Antibody Recognition of a Strand Surface on a Bacteroidia Acyl-CoA Thioesterase

A lysine stands at the centre of the site studied here, a positive charge on a strand of an acyl-CoA thioesterase from Bacteroidia, with an aspartate beside it and hydrophobic patches to either side. The binder was an antibody Fv. Structures and binding effects alike were computed, and none was measured.

Target sequence: MMKFNHSLPVQIRFNDTDPAQHVNNSVYQEYLDLGRLAYFRKVMGRTMVFNDLSLVIASIKIDFFKPVLLSDRIRVETRITTLGNKSLEMVQQVVRAGEEEPCAVGTTVLVCFDYRHQRSEVIPERWREKINRFEGAV

Starting design: VH: QVQLVQSGAEVKKPGSSVKVSCKASGGLDSDVAVGWVRQAPGQGLEWMGVIFLMFNFADYPQRFQGRVTITADESTATAYMELRSLRSDDTAVYYCARESIYITSGDYDEYWGQGTLVTVSS VL: DIQMTQSPSSLSASVGDRVTITCRASDMYGYKLNWYQHKPGEAPKLLIYSAIFLHTGVPSRFSGSGSGTDFTLTINNLQPEDFATYYCQQDIFTPRSFGGGTKVEIK

The two are predicted to dock like this:
């Protein structure tokens, strides 16, 4: 099993669920967003945006293994699995408290993007160093 | 439904280049990615790269950096893969594949072209 | 890049057989592994996504299992149309690399 060094408890809200108290599939992306933001604050000391460069989502895929209920206590676990030249891959899991098997798994491709010049850029070396320090050489 | 139609087979000399096209009948919106895969005779499938249309961003395996360029033209709904400095071991069938960049509520949405045979011979 | 090692590289089987193919990732992985079927003259066809989910339109005799680094594709009650080469593919990062393939041949 993949090890996660970052975890964020997430509060399920009544409006996250349908009448059967199942978390709506569209809401899982918001949970993953929260985990991802917390991850970058912890690892890089900032959000996914600085000046001219940001890490933007180029792809996101979410698989739903087990339903999450309003009564559940959950966490989002987040890890960067790969650093590419201009992109990185992030894997996240939504997991119930006391369990190891995920309820949902998301993968995200993030691209280092320069909004001023409207192009992708090589991931800065200082970002690579911080990520590798946290994840142990990706 | 989306259909991907690739350009026809090509015969090339070593040292030249080839540009394979991949036209999507349903269009290429900014919310898709187009990947390229090849298979040489007697070999397995090899991933060559991908383009994400929203960001005009393409990325490639290290093995292909400098030799491959993947582009797309939204106005003609066509993606392209160009491979330069051809060698005989570049002889293969080349496939394009299109997928949504957002898969958040359903099954994977993936479409493949029919393949393009590129033969490199002296 | 994560290397995907498939086993066996080929096998012979008869119609009606149960066939098992394995795929191992070179490093810690997870759940995002795809299985493809490839026949000569045709494009690859997605069978299983994210280790266990059957793609729309794929017969239920196909199933996937595994997590972490070890994954299995199982074909129950092998049919004539199932003689093909099968590939696993890691789906965590770009580029999406494939295993070496397993050719399933008629005995």
């Amino acid at each position: 099993m993949m090890k996660f060094n970052h975890s964020l408890p997430v509060q399920i809200r009544f409006n996250d669920t349908d009448p059967a108290q199942h978390v709506n599939n569209s809401v899982y992306q918001e949970y993953l967003d929260l985990g991802r933001l917390a991850y970058f604050r912890k690892v890089m000391g900032r959000t996914m945006v600085f000046n001219d460069l940001s890490l933007v989502i180029a792809s996101i895929k979410i698989d739903f293994f087990k339903p999450v209920l309003l009564s559940d206590r959950i966490r989002v676990e987040t890890r960067i699995t790969t650093l590419g030249n201009k992109s990185l891959e992030m894997v996240q899991q939504v997991v119930r408290a006391g369990e190891e098997e995920p309820c949902a798994v998301g993968t995200t491709v993030l691209v280092c993007f320069d909004y001023r010049h409207q192009r992708s850029e090589v991931i800065p070396e200082r970002w690579r160093e911080k990520i590798n320090r946290f994840e142990g050489a990706v | 439904q989306v259909q991907l139609v690739q350009s026809g087979a090509e015969v090339k000399k070593p040292g030249s280049s080839v540009k394979v096209s991949c036209k999507a009948s349903g269009g290429l919106d900014s919310d898709v990615a187009v990947g390229w895969v090849r298979q040489a005779p007697g070999q397995g499938l090899e991933w060559m790269g991908v383009i994400f249309l929203m960001f005009n961003f393409a990325d490639y395996p290290q093995r292909f950096q400098g030799r491959v360029t993947i582009t797309a033209d939204e106005s003609t709904a066509t993606a392209y893969m160009e491979l330069r400095s051809l060698r005989s071991d570049d002889t293969a069938v080349y496939y394009c594949a299109r997928e949504s960049i957002y898969i958040t509520s359903g099954d994977y949405d993936e479409y493949w072209g029919q393949g393009t045979l590129v033969t490199v011979s002296s | 890049d994560i290397q995907m090692t498939q086993s066996p590289s080929s096998l012979s089987a008869s119609v009606g057989d149960r066939v098992t193919i394995t795929c191992r990732a070179s490093d810690m992985y997870g759940y995002k592994l795809n299985w493809y079927q490839h026949k000569p003259g045709e494009a690859p066809k997605l069978l299983i996504y994210s280790a266990i989910f059957l793609h729309t339109g794929v017969p239920s005799r196909f199933s996937g299992s595994g997590s972490g680094t070890d994954f299995t594709l199982t074909i129950n009650n092998l049919q004539p149309e199932d003689f093909a080469t099968y590939y696993c593919q890691q789906d965590i990062f770009t580029p999406r690399s494939f295993g070496g393939g397993t050719k399933v041949e008629i005995k």

Numbering runs sequentially along each chain, and residues without a heavy-chain or light-chain label belong to the target. At the start, the central Lys61 formed a salt bridge with heavy-chain Glu99, and Asp63 formed one with light-chain Lys32. The backbone of heavy-chain CDR3 paired with Ile60 and Ile62. Heavy-chain CDR2 phenylalanines covered the patch around Ala58 and Val111, while the light chain reached Phe65 and the target's N-terminus. Each variant was made from, and compared with, the best design so far, called the incumbent.

1. Heavy-chain Ser105 was changed to His, heavy-chain Tyr108 to Arg and light-chain Tyr49 to His. Tyr108 of the heavy chain had rested against Lys61, while the other two grazed Phe64 and Asp63, respectively. The variant ranked far lower. Both histidines remained peripheral, and the arginine formed a salt bridge with Asp63 but sat close to Lys61. Repulsion there may have outweighed the new pairing, although the changes were not separated.

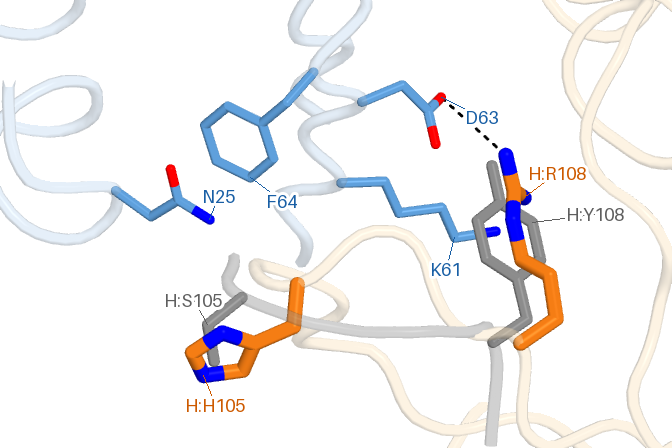
Heavy-chain Tyr108 to Arg and Ser105 to His near Lys61, Asp63 and Phe64, with old side chains in gray, new ones in orange and target residues in blue. Here and below, any dashes link polar atoms that lie close in one sampled model; the discussion ignores those that don't recur across predictions.

2. This variant combined heavy-chain Phe57 to Tyr with heavy-chain Thr104 to Asn. The phenylalanine had lain against Lys86, Ser87 and Val111, and the threonine against Ile62. Predicted affinity decreased sharply. No reliable binding arrangement emerged, so there were no new contacts to interpret. Both changes added polarity at packing sites, and either could have been responsible.

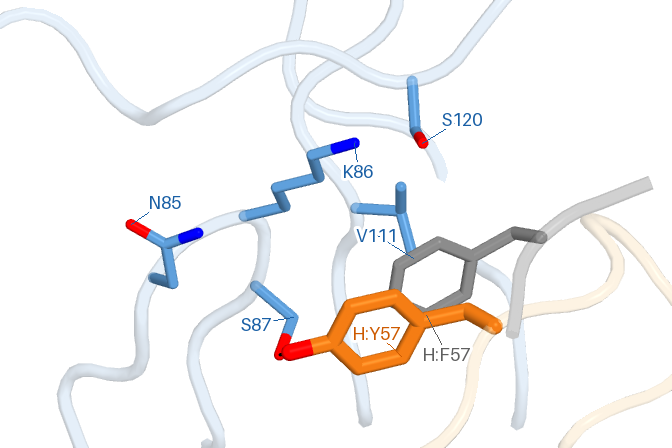
Heavy-chain Phe57 to Tyr beside Lys86, Ser87 and Val111.

3. Light-chain Phe93, in marginal contact with Thr82 and Glu89, was changed to Lys. This was predicted to boost binding, and the variant became the incumbent. The lysine donated a hydrogen bond to the backbone of Thr81. Nearby, light-chain Thr94 gained a backbone hydrogen bond to Glu89, and light-chain Arg96 exchanged its unfavourable proximity to Lys61 for a salt bridge with Glu89. Replacing an underused ring apparently let the loop settle into a better polar arrangement.

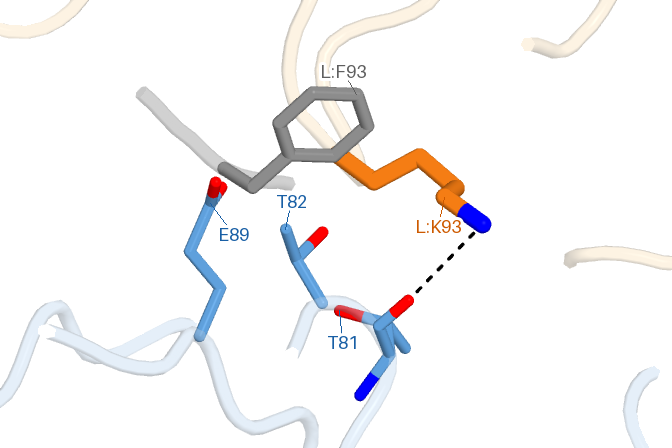
Light-chain Phe93 to Lys near Thr81, Thr82 and Glu89.

4. Heavy-chain Tyr102 to Phe, at a contact with Ile60, was joined by light-chain Tyr31 to Ala and Lys32 to His. The light-chain tyrosine had covered Met1, Phe65 and Pro102, and the lysine had paired with Asp63 and touched Thr107. The combination ranked much lower. The phenylalanine still met Ile60, but the alanine reached only Phe65, and the histidine offered hydrogen bonds in place of the salt bridge. Light-chain Phe53 also left Phe65. Lost packing and lost charge pairing probably both contributed.

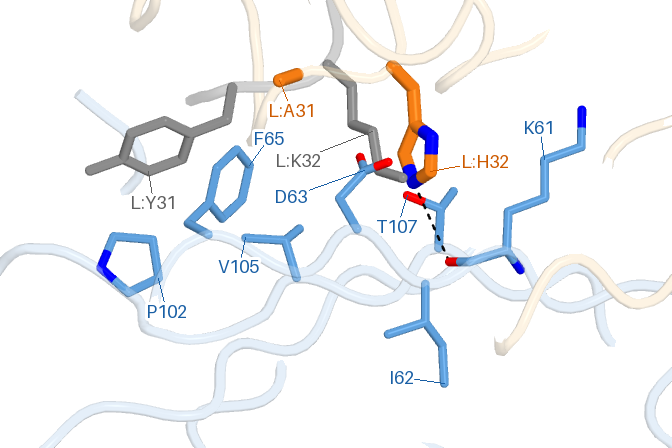
Light-chain Lys32 to His and Tyr31 to Ala near Asp63, Phe65, Pro102 and Thr107.

5. Heavy-chain Ile101, which touched Ala58 and Ser59 and paired with the Ile60 backbone, was changed to Gln. Light-chain Tyr31, over Met1, Phe65 and Pro102, became Phe. A large decrease in predicted affinity followed. The glutamine hydrogen-bonded to the Ile60 backbone, but the backbone-to-backbone pairing at this position and the Ala58 contact were gone. The phenylalanine traded Met1 for Val105. Disturbed strand pairing was a plausible cause, though loss of the tyrosine hydroxyl could also have mattered.

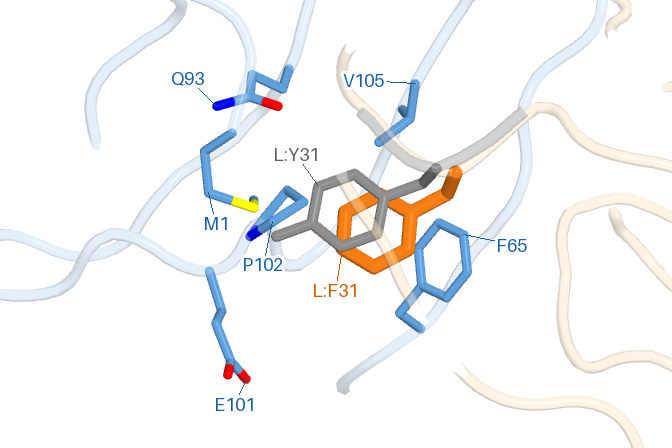
Light-chain Tyr31 to Phe among Met1, Phe65, Pro102 and Val105.

6. Heavy-chain Phe57, resting on Ser87 and Val111, was changed to Glu. The variant ranked far below the incumbent, and its complex could not be modelled with confidence. This single change suggested that the patch needed a nonpolar cover, since a carboxylate is costly to remove from water and offers little to a valine.

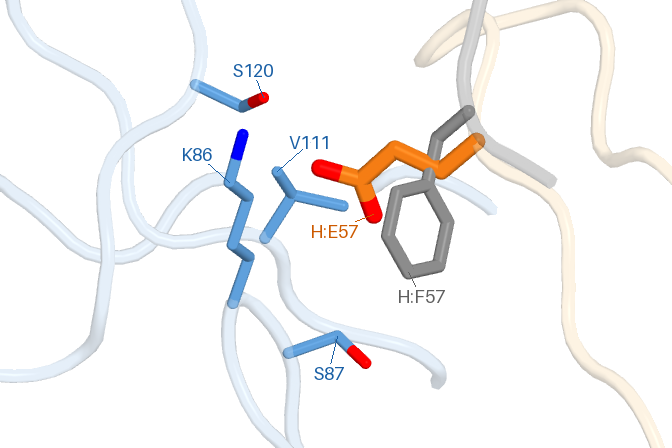
Heavy-chain Phe57 to Glu, overlaid on the incumbent's pose beside Lys86, Ser87 and Val111.

7. In the light chain, Lys32 was changed to Leu, Asp91 to Thr and Ile92 to Met. The lysine and aspartate had formed salt bridges with Asp63 and Lys61, respectively, and the isoleucine had contacted Met2, Thr81 and Val91. Together the changes were predicted to diminish binding greatly. The leucine kept only Thr107, the threonine made no lasting contact, and the methionine retained Met2 and Thr81. Removal of the charge pairs was the likeliest explanation.

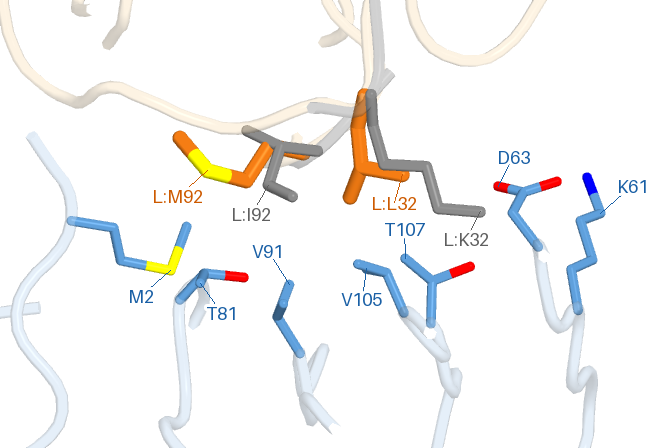
Light-chain Ile92 to Met and Lys32 to Leu near Met2, Lys61, Asp63, Thr81 and Thr107.

8. Heavy-chain Ile103 to Leu was combined with light-chain Tyr31 to His and Tyr49 to Leu. The isoleucine had lain against Lys61 while pairing with the Ile60 and Ile62 backbones. The first tyrosine had covered Met1, Phe65 and Pro102, and the second had skimmed Asp63. Predicted affinity decreased. Both leucines preserved the earlier contacts, and the histidine gave up Met1 while hydrogen-bonding to Glu101. These modest shifts did not clearly explain the result.

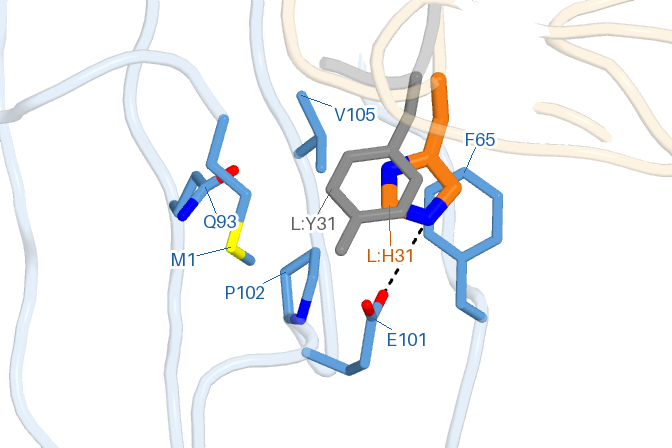
Light-chain Tyr31 to His near Met1, Phe65, Glu101 and Pro102.

9. Heavy-chain Asn56, which had no persistent contact with the target, was changed to Asp. The ranking was essentially unchanged, and the incumbent was kept. The aspartate likewise found no partner, which presumably explained why the added charge mattered so little.

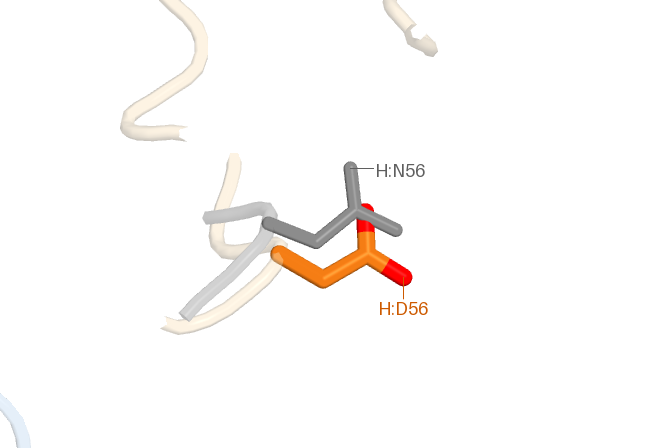
Heavy-chain Asn56 to Asp, with no target residue near enough to be drawn.

10. Heavy-chain Phe57 to Tyr, on Ser87 and Val111, was paired with light-chain Arg96 to Met, at the salt bridge with Glu89. This variant ranked far lower and yielded no dependable pose. Every replacement of that phenylalanine had now ended this way, hinting that even a hydroxyl was unwelcome. Tyrosine was never tried alone, however, and removing the arginine's charge could also have accounted for the loss.

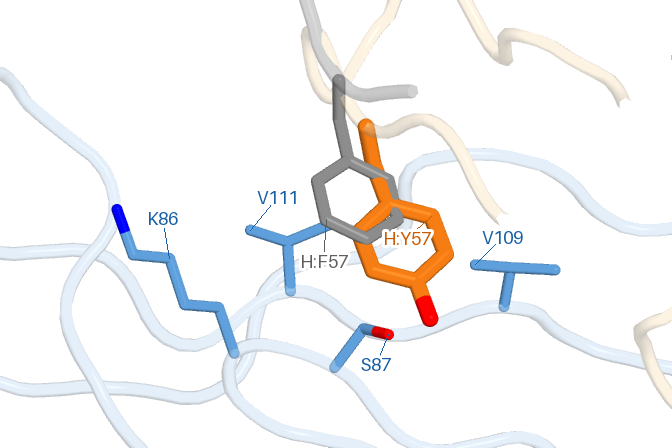
Heavy-chain Phe57 to Tyr, overlaid on the incumbent's pose near Ser87, Val109 and Val111.

11. Light-chain Ser50, hydrogen-bonded to Asp63, was changed to Phe, and light-chain Asp91, paired with Lys61, to Val. Predicted affinity fell steeply, and the placement of the antibody became uncertain. Each of the central charges had been deprived of a polar partner, and the bulky ring may also have crowded the interface.

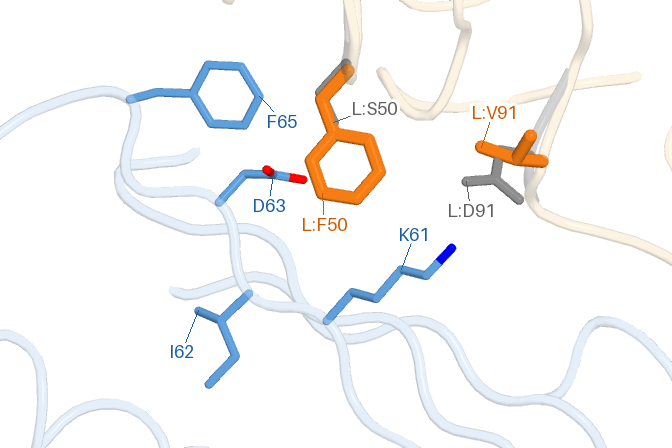
Light-chain Ser50 to Phe and Asp91 to Val, overlaid on the incumbent's pose near Lys61, Asp63 and Phe65.

12. Light-chain Tyr29, which only brushed Met2, was changed to Arg. The variant ranked lower, even though the arginine lay against both Met1 and Met2. The added contact did not account for this result, but a charged group may have been a poor match for these nonpolar side chains.

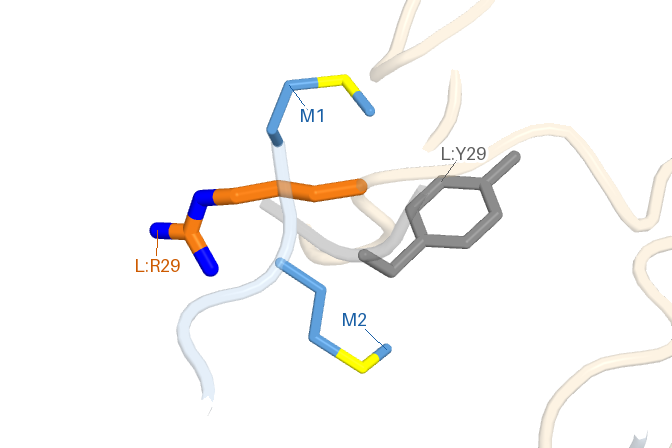
Light-chain Tyr29 to Arg beside Met1 and Met2.

13. Heavy-chain Tyr108 to Glu was combined with light-chain Thr94 to His. In the incumbent, the tyrosine hydrogen-bonded to Asp63, and the threonine bonded to Glu89 through both backbone and side chain. The pair was predicted to diminish binding severely. The histidine maintained the bonds to Glu89, whereas the glutamate lost touch with the target. As in variant 1, a charge may have fitted poorly beside the oppositely charged Lys61 and Asp63, though neither variant isolated it.

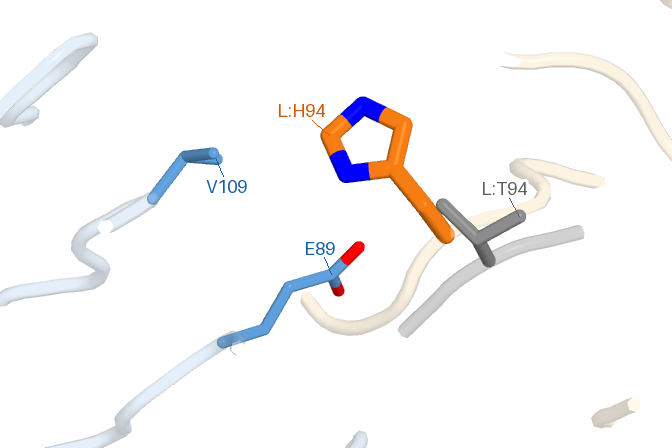
Light-chain Thr94 to His near Glu89 and Val109.

14. Heavy-chain Asp59 was changed to Tyr, heavy-chain Ile101 to Ser and light-chain Lys93 to Asn. The aspartate had been near the like-charged Glu89, the isoleucine had met Ala58, Ser59 and Ile60, and the lysine had bonded to the Thr81 backbone. Predicted affinity held about level, so the incumbent stayed. The tyrosine removed the like-charge pairing but hardly engaged the target, and the asparagine touched Thr81 without a hydrogen bond. The serine kept the backbone pairing with Ile60, unlike the earlier glutamine. Gains and losses may have cancelled.

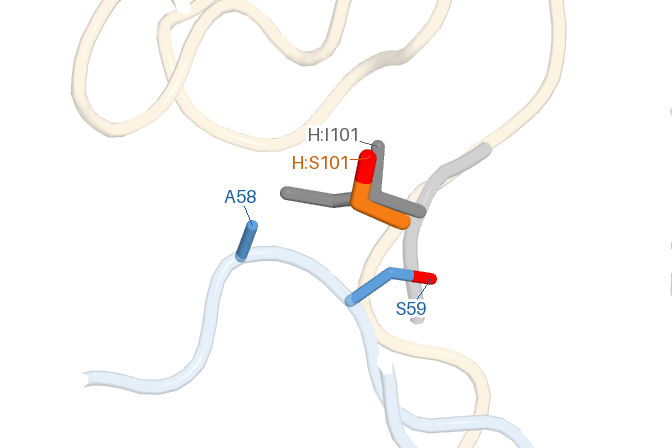
Heavy-chain Ile101 to Ser beside Ala58 and Ser59.

15. Light-chain Asp91, the salt-bridge partner of Lys61, was changed to Met. On its own, this change ranked far lower and left no credible model of the complex. The result supported a need for negative charge here, and suggested that losing the aspartate had also contributed in variants 7 and 11.

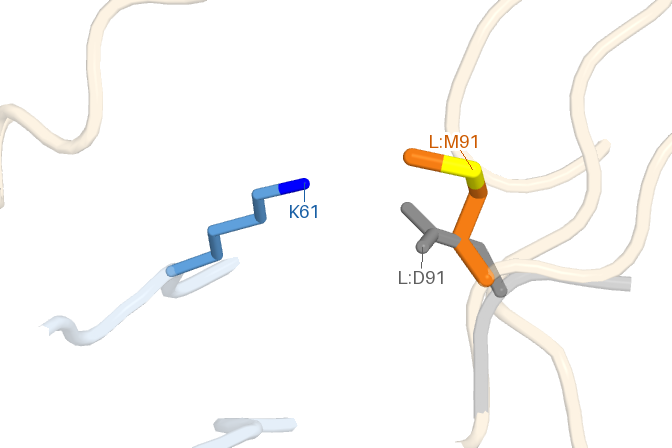
Light-chain Asp91 to Met, overlaid on the incumbent's pose beside Lys61.

16. Heavy-chain Phe55, lying across Val56, Ala58 and Phe113, was changed to Val, and heavy-chain Ser100, with no stable target contact, to Lys. Predicted affinity increased, and both changes passed into the new incumbent. The valine settled against Val111, while the lysine stayed clear of the target. A compact hydrophobic group may have fitted this patch more easily, but an indirect effect of the lysine could not be excluded.

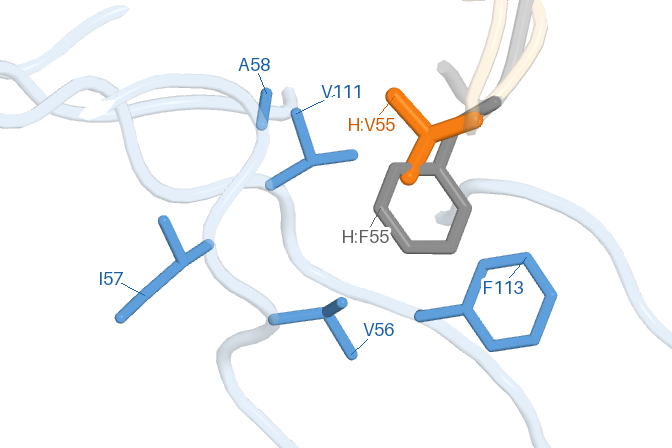
Heavy-chain Phe55 to Val near Val56, Ala58, Val111 and Phe113.

17. Heavy-chain Ile101 to Thr came with light-chain Gly30 to Glu and Ile92 to Leu. The heavy-chain isoleucine had contacted Ala58, Ser59 and the Ile60 backbone, the glycine had no steady partner, and the light-chain isoleucine had touched Val91. The variant ranked higher and was adopted. The threonine preserved the Ser59 contact and backbone pairing, the glutamate remained unpaired, and the leucine met Met2. Light-chain Tyr29 now reached Phe4 and Val91, and heavy-chain Val55 reached Val56. This repacking may explain the gain, which could not be assigned to any one change.

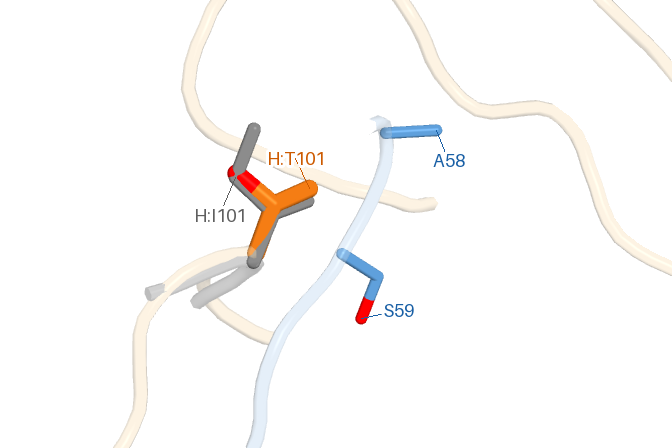
Heavy-chain Ile101 to Thr beside Ala58 and Ser59.

Variant 17 was the best design overall, ranking far above the start with a confidently predicted interface. It carried heavy-chain Phe55 to Val, Ser100 to Lys and Ile101 to Thr, and light-chain Gly30 to Glu, Ile92 to Leu and Phe93 to Lys.

Final design: VH: QVQLVQSGAEVKKPGSSVKVSCKASGGLDSDVAVGWVRQAPGQGLEWMGVIFLMVNFADYPQRFQGRVTITADESTATAYMELRSLRSDDTAVYYCAREKTYITSGDYDEYWGQGTLVTVSS VL: DIQMTQSPSSLSASVGDRVTITCRASDMYEYKLNWYQHKPGEAPKLLIYSAIFLHTGVPSRFSGSGSGTDFTLTINNLQPEDFATYYCQQDLKTPRSFGGGTKVEIK

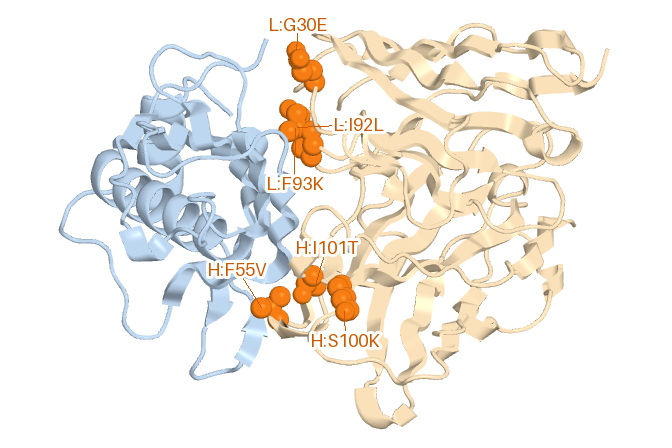
The final complex, with the target in pale blue, the binder in pale orange and side chains that differ from the start as orange spheres.

At the centre of this site, the predictions favoured complementary charges and backbone pairing. Lys61 was met by acidic light-chain Asp91 and heavy-chain Glu99, and Asp63 by basic light-chain Lys32, with hydroxyls from light-chain Ser50 and heavy-chain Tyr108. Heavy-chain CDR3 paired with Ile60 and Ile62, and a short Ser or Thr at heavy-chain position 101 was compatible with that pairing. Around Thr81 and Glu89, polar and basic groups were favoured, namely light-chain Lys93, Thr94 and Arg96.

On the flanks, the predictions favoured nonpolar or aromatic cover: heavy-chain Phe57 and a compact Val55 over the Val111 patch, light-chain Tyr31 on Phe65, and light-chain Tyr29 and Leu92 near Met2. The clearest things to avoid, each shown by a single change, were removing the charge of light-chain Asp91, putting an acid in place of heavy-chain Phe57 and, less severely, putting arginine in place of light-chain Tyr29. Combined changes also cautioned against replacing light-chain Lys32 or Tyr31, or placing a charge at heavy-chain position 108.